Substitutions in a minibinder against a Monoglobus RNA pseudouridylate synthase

A tyrosine on a strand, accompanied by leucines and many charged side chains, distinguished the site examined on RNA pseudouridylate synthase from Monoglobus. The binder was a 78-residue minibinder. All structures and all changes in binding were computed, and none was measured.

Target sequence, possibly one domain of the protein: MKTFKVSGTDSGIKLVRFLEKTLPRSGRSFIYKSLRKRRIKVNGKRVKDGGLCLNAGDVLELYISDEFFGDEDKTAAWEEAAGSVDIVYSDENIAVLNKPAGLPSQDMPGRAGYSLESEFRRYMQRIDGIDLNSAYVPSLCHRIDRNTSGLVIAAKNITAHSIIAEKIKRREIRKFYILKAEGELRMNDELISGYIVKAAQNRFRFVTKSIKNGKAAALRLNTLMLRRGSTVLEAELLNGRTHQIRAVMSYLGHPIIGDVKYGAKAVGGSYQELTAYKLIFEFESDAGLLNYLNGKSITLDIK

Starting binder: DKDARFEAILADPRAREEFYRDARAARNLSRSGTRAIQAEISRFRASGGVDEEAREVLRNKVIVFLEIIEDDDDDDEN

Backbone model:
């Protein structure tokens, strides 16, 4: 039996999602079986409903074999299974990591230890001797797609995680992408606004006028470099919708190179040429112990 | 409704400041987004505001931003 306390950054998480994080060597079917067999207590009461939302400070007791929590000595296994984490910035509260394309941000069921988050935890265990059985372990504050490369913020403590998560939610951390698009496109720091609407399974469309079920979206585009047959652009997300940059670029007739789903020409073996390359901390309100980050900019050296 | 608010934003500095305040408070809009739409409105007003095509482009943008602000409304479905 192991005991866990729900962190402030996990507040509102569904029980099944918390269990997936906590039992990386298990699958969803094992988790539902464990719930059905009354192996899970929340605040001293046995719970079967995986849809239960947890609150900060909730106490979980997991009557589950240790093998499903992952290896207690994870250092050697992770080093063998995954490469070194690329840390662009680090201080006592946060780190900013450079994720390679093709690496998921967080572990997938059945593939524990093969993610950016797992690489960061191995780094933290090696450097600071963190206890991976504590209620908080160093964690990512957000995700980028497996096939997108670039900057991801991680927190070293629960307070930092809670603050960064709220600032991300409120758009108080500016995020910039570099992308390579097909064809020549001239954009002079242009405000692009319109609506993202579902077009088919797993594909979205951008339109400029209101439409039923459309979700309002805005970004800025700026051409950095024109080449014969391609364009390098910077994009800043002003709000966030699913596939926003990809759908906008397709709408403009200049899909992102490698983005076949959105109309790019097929070329074997490439990821979409989209990188989360810069972030700027621009706080509108108090950030507590992270106030020193306000005004800070972190930029990947891409050229 | 949103057309009327757009017209007020162009004509009345109090309505304009209310719009900017709402944009800064929106949960799903960055401060950079607020500055971007503010700059668009300021440029249009500084041009004299007589280009009807530019006015229509600006109207569509402001309407999108009003909807982004509304998405950030904590809509308690009680």
């Amino acid at each position: 039996m192991k005991t866990f306390k729900v962190s402030g950054t996990d507040s509102g998480i569904k029980l099944v999602r918390f269990l997936e994080k906590t039992l990386p060597r298990s699958g969803r079917s094992f988790i539902y079986k464990s719930l059905r067999k009354r192996r899970i207590k929340v605040n001293g009461k046995r719970v079967k409903d995986g849809g239960l939302c947890l609150n900060a400070g909730d106490v979980l007791e997991l009557y589950i074999s240790d093998e499903f929590f992952g290896d207690e000595d994870k250092t050697a296994a992770w080093e063998e299974a995954a490469g070194s984490v690329d840390i662009v910035y680090s201080d006592e509260n946060i780190a900013v990591l450079n994720k390679p394309a093709g690496l998921p941000s967080q572990d997938m069921p059945g593939r524990a230890g093969y993610s950016l988050e797992s690489e960061f935890r191995r780094y933290m265990q090696r450097i600071d001797g963190i206890d991976l059985n504590s209620a908080y372990v160093p964690s990512l504050c957000h995700r980028i797609d497996r096939n997108t490369s670039g900057l991801v913020i991680a927190a070293k403590n629960i307070t930092a995680h809670s603050i960064i998560a709220e600032k991300i939610k409120r758009r108080e951390i500016r995020k910039f992408y570099i992308l390579k698009a097909e064809g020549e496109l001239r954009m002079n720091d242009e405000l692009i606004s319109g609506y993202i609407v579902k077009a088919a399974q797993n594909r979205f469309r951008f339109v400029t006028k209101s439409i039923k079920n459309g979700k309002a979206a805005a970004l800025r585009l700026n051409t950095l470099m024109l080449r014969r047959g391609s364009t390098v652009l910077e994009a800043e997300l002003l709000n966030g919708r699913t596939h926003q940059i990809r759908a906008v670029m397709s709408y403009l007739g200049h899909p992102i190179i490698g983005d076949v789903k959105y109309g790019a020409k097929a070329v074997g073996g490439s990821y979409q040429e989209l990188t989360a390359y810069k972030l700027i901390f621009e706080f509108e309100s108090d950030a507590g112990l992270l106030n020193y980050l306000n005004g800070k900019s972190i930029t990947l050296d891409i050229k | 409704d949103k057309d009327a608010r757009f017209e007020a934003i162009l004509a009345d500095p109090r309505a304009r400041e209310e719009f900017y305040r709402d944009a800064r408070a929106a949960r799903n809009l960055s401060r950079s987004g607020t500055r971007a739409i503010q700059a668009e409105i300021s440029r249009f007003r500084a041009s004299g505001g007589v280009d009807e095509e530019a006015r229509e482009v600006l109207r569509n943008k402001v309407i999108v931003f009003l909807e982004i602000i509304e998405d950030d409304d904590d809509d308690d479905e009680n």

The starting binder met the target through helices 3 and 4 and their neighbouring loops. Each variant was built from, and compared with, the working design, meaning the best one up to that point. Substitutions were always in the binder.

(1) With Arg31 to Ala and Phe65 to Ile, predicted binding was far weaker. Arg31, in helix 3, had formed a salt bridge with target Glu284, which alanine could not replace. Phe65, in helix 4, had rested against target Leu191 and Ala218, whereas isoleucine only grazed Ala218. Either loss could have contributed, and the variant was dropped.

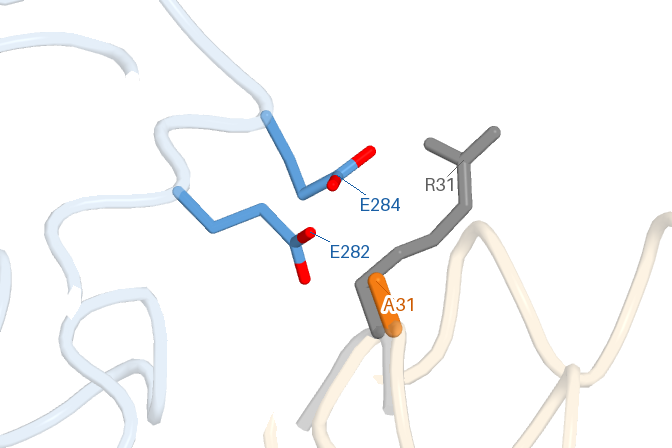
Arg31 to Ala near target Glu282 and Glu284, with the old side chain in gray, the new one in orange and target residues in blue. Here and below, any dashes link polar atoms that lie close in one sampled model; the text follows the consensus of the predictions, so the two can differ.

(2) Arg27 to Pro was predicted to stabilize the complex. The loop arginine had lain close to target Lys169, while proline only brushed Lys169, Arg170 and Arg171. Relief of repulsion between positive charges was a plausible cause, as was a stiffer loop. Binder Ala36 also gained contact with target Arg220, although binder Asn28 lost its hydrogen bond to target Arg171. Pro27 entered the working design.

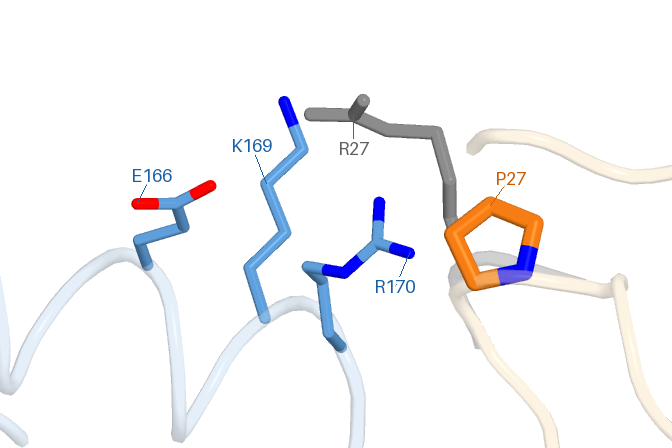
Arg27 to Pro near target Glu166, Lys169 and Arg170.

(3) The variant with Asp74 to Asn and Asn78 to Gln, both in the C-terminal tail, was expected to be a stronger binder. Asp74 gave up a salt bridge with target Arg171, and neither new residue held a steady contact, so the contacts did not explain the gain. Both substitutions were carried forward.

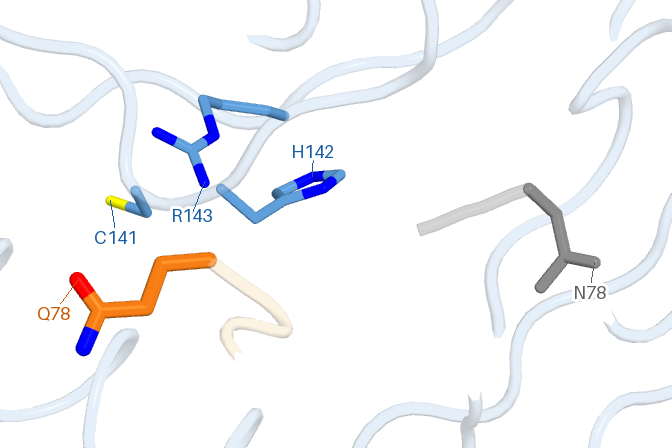
Asn78 to Gln near target Cys141, His142 and Arg143, with the old binder laid onto the new pose.

(4) Glu56 to Lys with Gln78 to His gave weaker predicted binding. In helix 4, Glu56 had marginally reached target Lys209, and a lysine there may have been repelled. His78 settled against target Arg143 and Ile144, and binder Asp75 met target Arg241, but binder Ser30 no longer leaned on target Leu238. Neither substitution was kept.

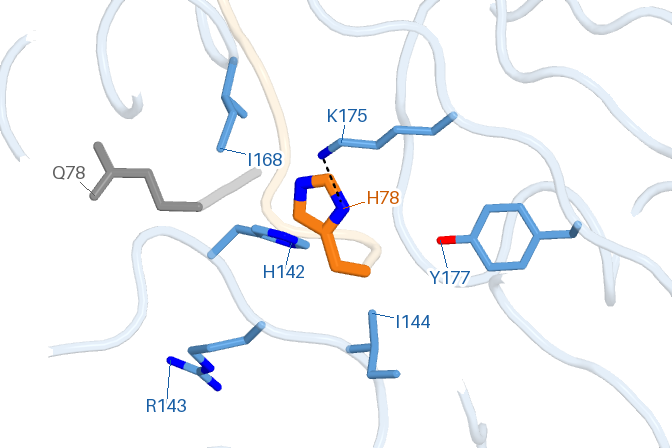
Gln78 to His near target Arg143, Ile144, Lys175 and Tyr177, with the old binder laid onto the new pose.

(5) Glu52 to Pro left predicted binding about the same. Neither residue at this helix 4 position made lasting contact with the target. Proline often disrupts helices but appeared tolerable here. The working design retained Glu52.

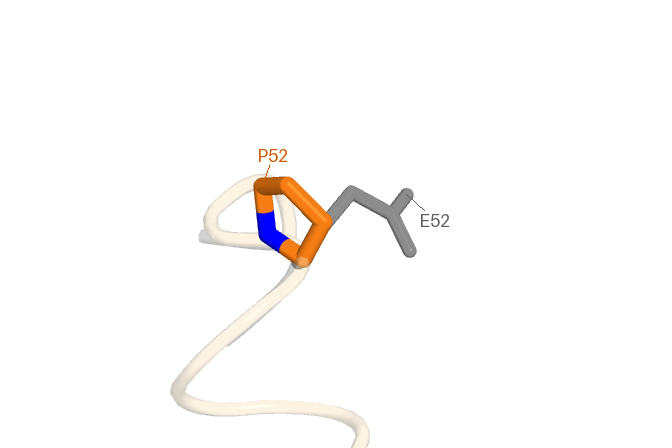
Glu52 to Pro, with no target residue close enough to be drawn.

(6) Arg35 to Leu and Asp73 to Pro were together predicted to destabilize the complex. Arg35, in helix 3, had formed a salt bridge with target Glu282 despite lying near target Arg174, and leucine made no steady contact. Pro73 reached target Lys169, and binder Asp75 gained salt bridges to target Arg171 and Lys175. Those tail contacts may have failed to offset the loss at Glu282. The pair was discarded.

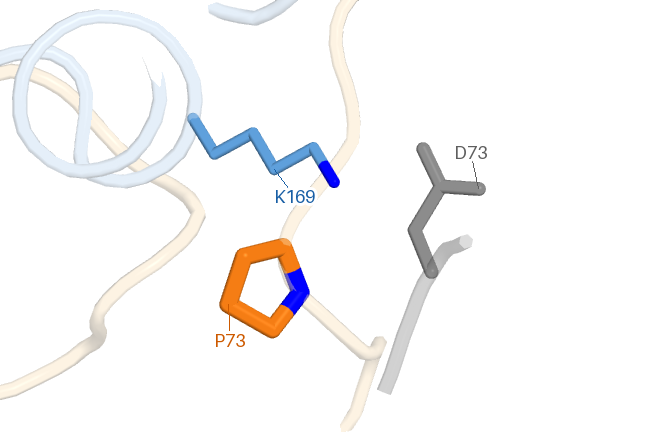
Asp73 to Pro beside target Lys169, with the old binder laid onto the new pose.

(7) Predicted binding was weaker with Asp76 to Asn. The tail aspartate had held no steady contact, and asparagine only skimmed target Arg143, Arg241 and Thr242. Because the two side chains are similar in size, the likeliest cause was lost long-range attraction to this basic region. Asp76 stayed.

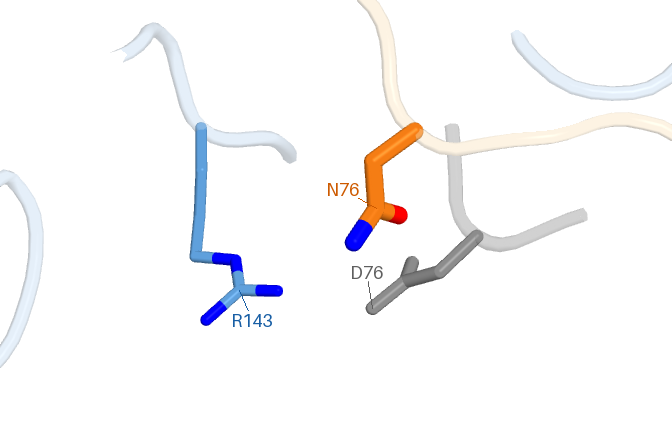
Asp76 to Asn near target Arg143.

(8) Gly33 to His with Phe65 to Met made little difference to predicted binding. His33, in helix 3, lay against target Leu191 and Leu238, while Met65 lost the contacts of the phenyl ring. Binder Ile37 and Lys61 gained packing with Leu191, but the binder's Leu29 and Ser30 loosened from Leu238, losing a backbone hydrogen bond. Gains and losses may have cancelled, and the working design was unchanged.

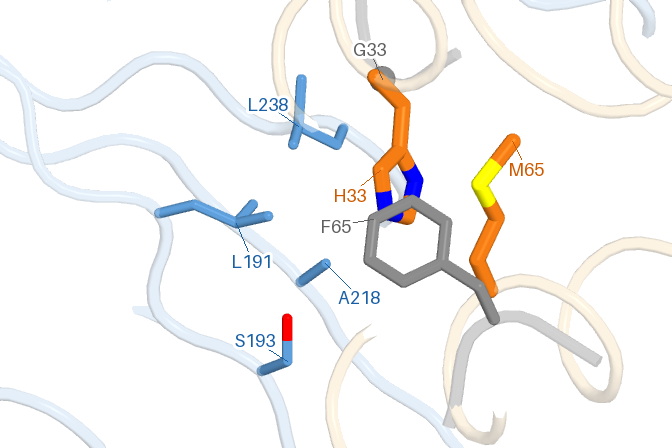
Gly33 to His and Phe65 to Met near target Leu191, Ser193, Ala218 and Leu238.

(9) The variant with Pro27 to Ser and Phe65 to Met was expected to be a weaker binder. Ser27 touched target Arg170, and Met65 kept contact with target Leu191 but not Ala218. A more flexible loop, or a poorer fit than the flat ring provided, could have been responsible. Pro27 and Phe65 remained.

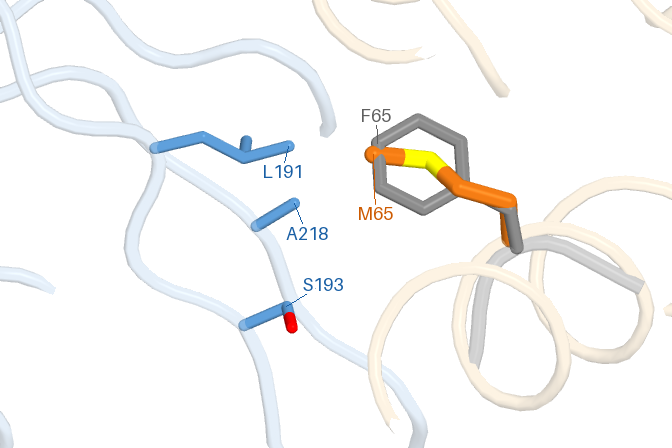
Phe65 to Met near target Leu191, Ser193 and Ala218.

(10) Ser32 to Thr combined with Glu67 to Asn weakened predicted binding. Thr32, in helix 3, preserved the hydrogen bonds to target Arg174 and Glu236 and added packing with Glu236 and Leu238. Asn67, in helix 4, still hydrogen-bonded to target Tyr195 and lay against it. The contacts offered no clear explanation, though crowding by the extra methyl group or loss of the negative charge was possible. Neither was adopted.

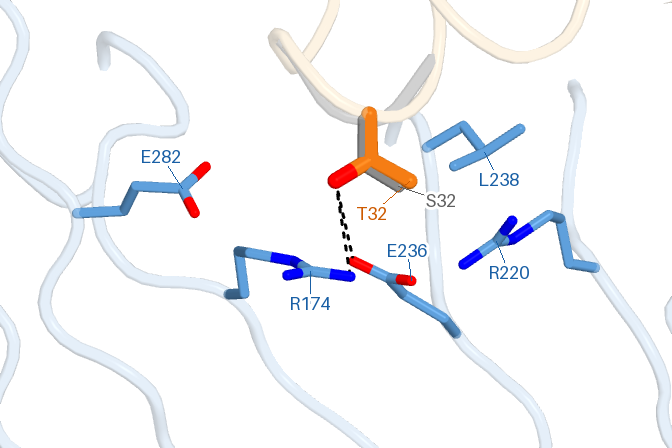
Ser32 to Thr among target Arg174, Arg220, Glu236, Leu238 and Glu282.

(11) Val64 to His was predicted to destabilize the complex. The valine, in helix 4, had nestled against target Ser193, Gly194, Tyr195 and Ala216. Histidine lost the Ala216 contact while adding hydrogen bonds to Ser193 and to the backbone of target Gly194 and Thr208. These probably did not repay the cost of burying a larger, polar ring, and Val64 was retained.

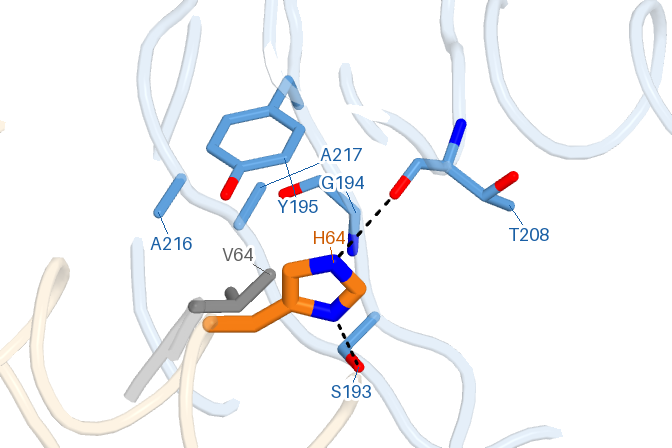
Val64 to His beside target Ser193, Gly194, Tyr195, Thr208 and Ala216.

(12) For Lys61 to Thr with Gln78 to Tyr, predicted binding was much weaker. Lys61, in helix 4, had donated a hydrogen bond to the backbone of target Leu191, which the shorter threonine scarcely reached. Tyr78 hydrogen-bonded to target Arg171 and lay against Lys175, Tyr177, Leu237 and Gly240. The lost lysine bond was a likely cause, but an unfavorable tail placement could not be excluded. The variant was set aside.

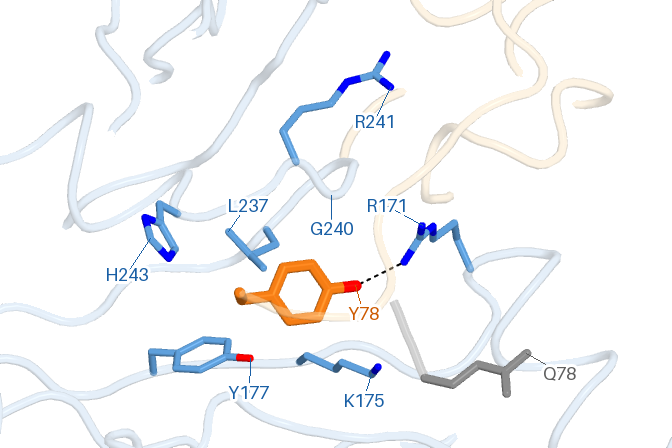
Gln78 to Tyr near target Arg171, Lys175, Tyr177 and Leu237, with the old binder laid onto the new pose.

(13) Glu67 to Asp together with Asp72 to Pro gave stronger predicted binding. Asp67 kept the charge, the hydrogen bond and the packing at target Tyr195. Position 72 made no steady contact before or after, but neighbouring Asp71 gained a salt bridge with target Lys215, while binder Ser30 lost packing with target Leu238. The shorter acid or a stiffer tail may have helped. Both substitutions joined the working design.

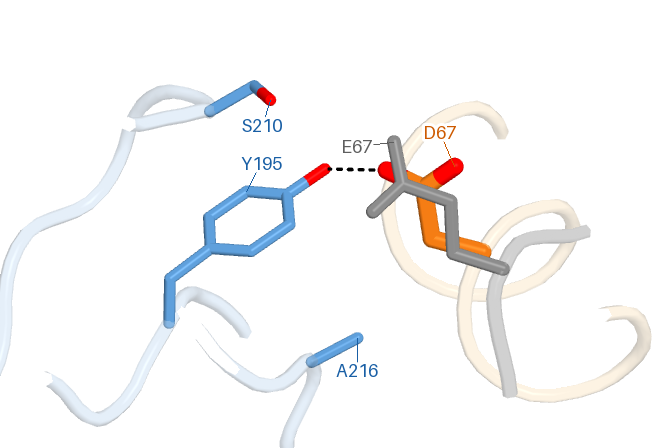
Glu67 to Asp near target Tyr195, Ser210 and Ala216.

(14) Ala36 to Leu was predicted to bind about as well as the working design. The larger side chain, in helix 3, exchanged contact with target Leu191 for contact with Arg220 and Leu238. Binder Leu29 lost its hold on Leu238, and binder Gln78 lost a backbone hydrogen bond to target Asp145. Extra bulk seemed merely to redistribute contacts, and Ala36 stayed.

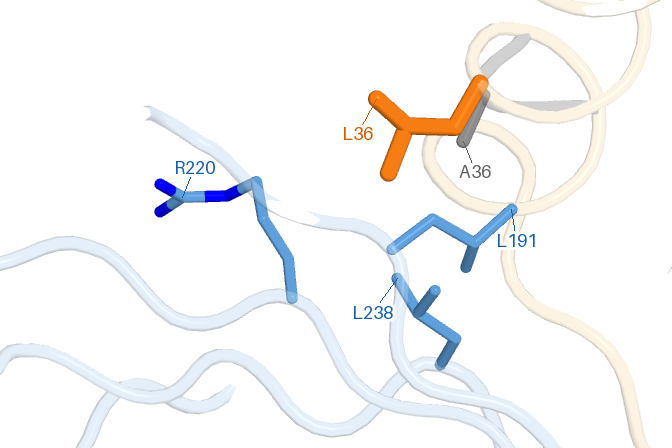
Ala36 to Leu near target Leu191, Arg220 and Leu238.

(15) With Glu77 to Ala, predicted binding was essentially unchanged. The tail glutamate had formed a salt bridge with target Arg143 but also lay near the negative target Asp145, so attraction and repulsion may have balanced. Alanine instead made a backbone hydrogen bond with target His243. Glu77 was kept.

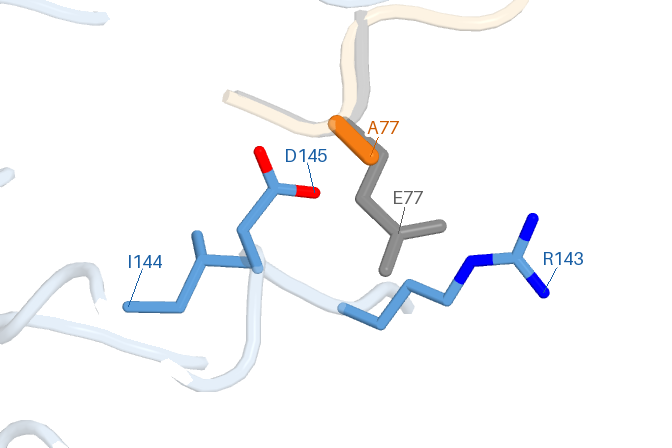
Glu77 to Ala near target Arg143, Ile144 and Asp145.

The best design overall was variant 13, carrying Pro27, Asp67, Pro72, Asn74 and Gln78. Its predicted binding was far stronger than that of the starting binder, and its interface was modelled with confidence.

Final binder: DKDARFEAILADPRAREEFYRDARAAPNLSRSGTRAIQAEISRFRASGGVDEEAREVLRNKVIVFLDIIEDPDNDDEQ

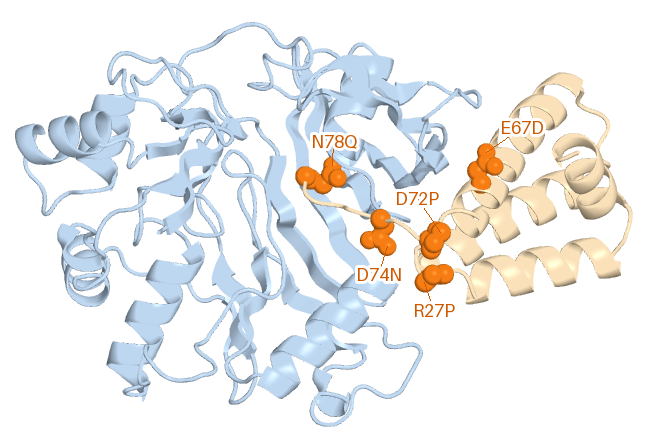
The final complex, with the target in pale blue, the binder in pale orange and side chains that differ from the start as orange spheres.

The predictions favored a nonpolar centre on helix 4, with compact Val64 against target residues 193 to 195, Phe65 against target Leu191 and Ala218, and the untested Ile68 against target Ala216 and Ala217. Around it, they favored arginines at binder positions 31 and 35 for target Glu284 and Glu282, a small hydroxyl side chain at 32 for target Arg174 and Glu236, a lysine at 61 for the target backbone, and an aspartate at 67 for target Tyr195. Apart from Val64, the evidence for the tested positions among these came from paired substitutions.

Toward the target's basic loops, the predictions favored proline over arginine at binder position 27 and an aspartate at 76, which in the final model paired with target Arg171 and Lys175. They disfavored positive charge beside target Lys169, a bulky polar residue at binder position 64, and variants that gave up contacts from the helices while gaining them in the tail, whose placement shifted between models.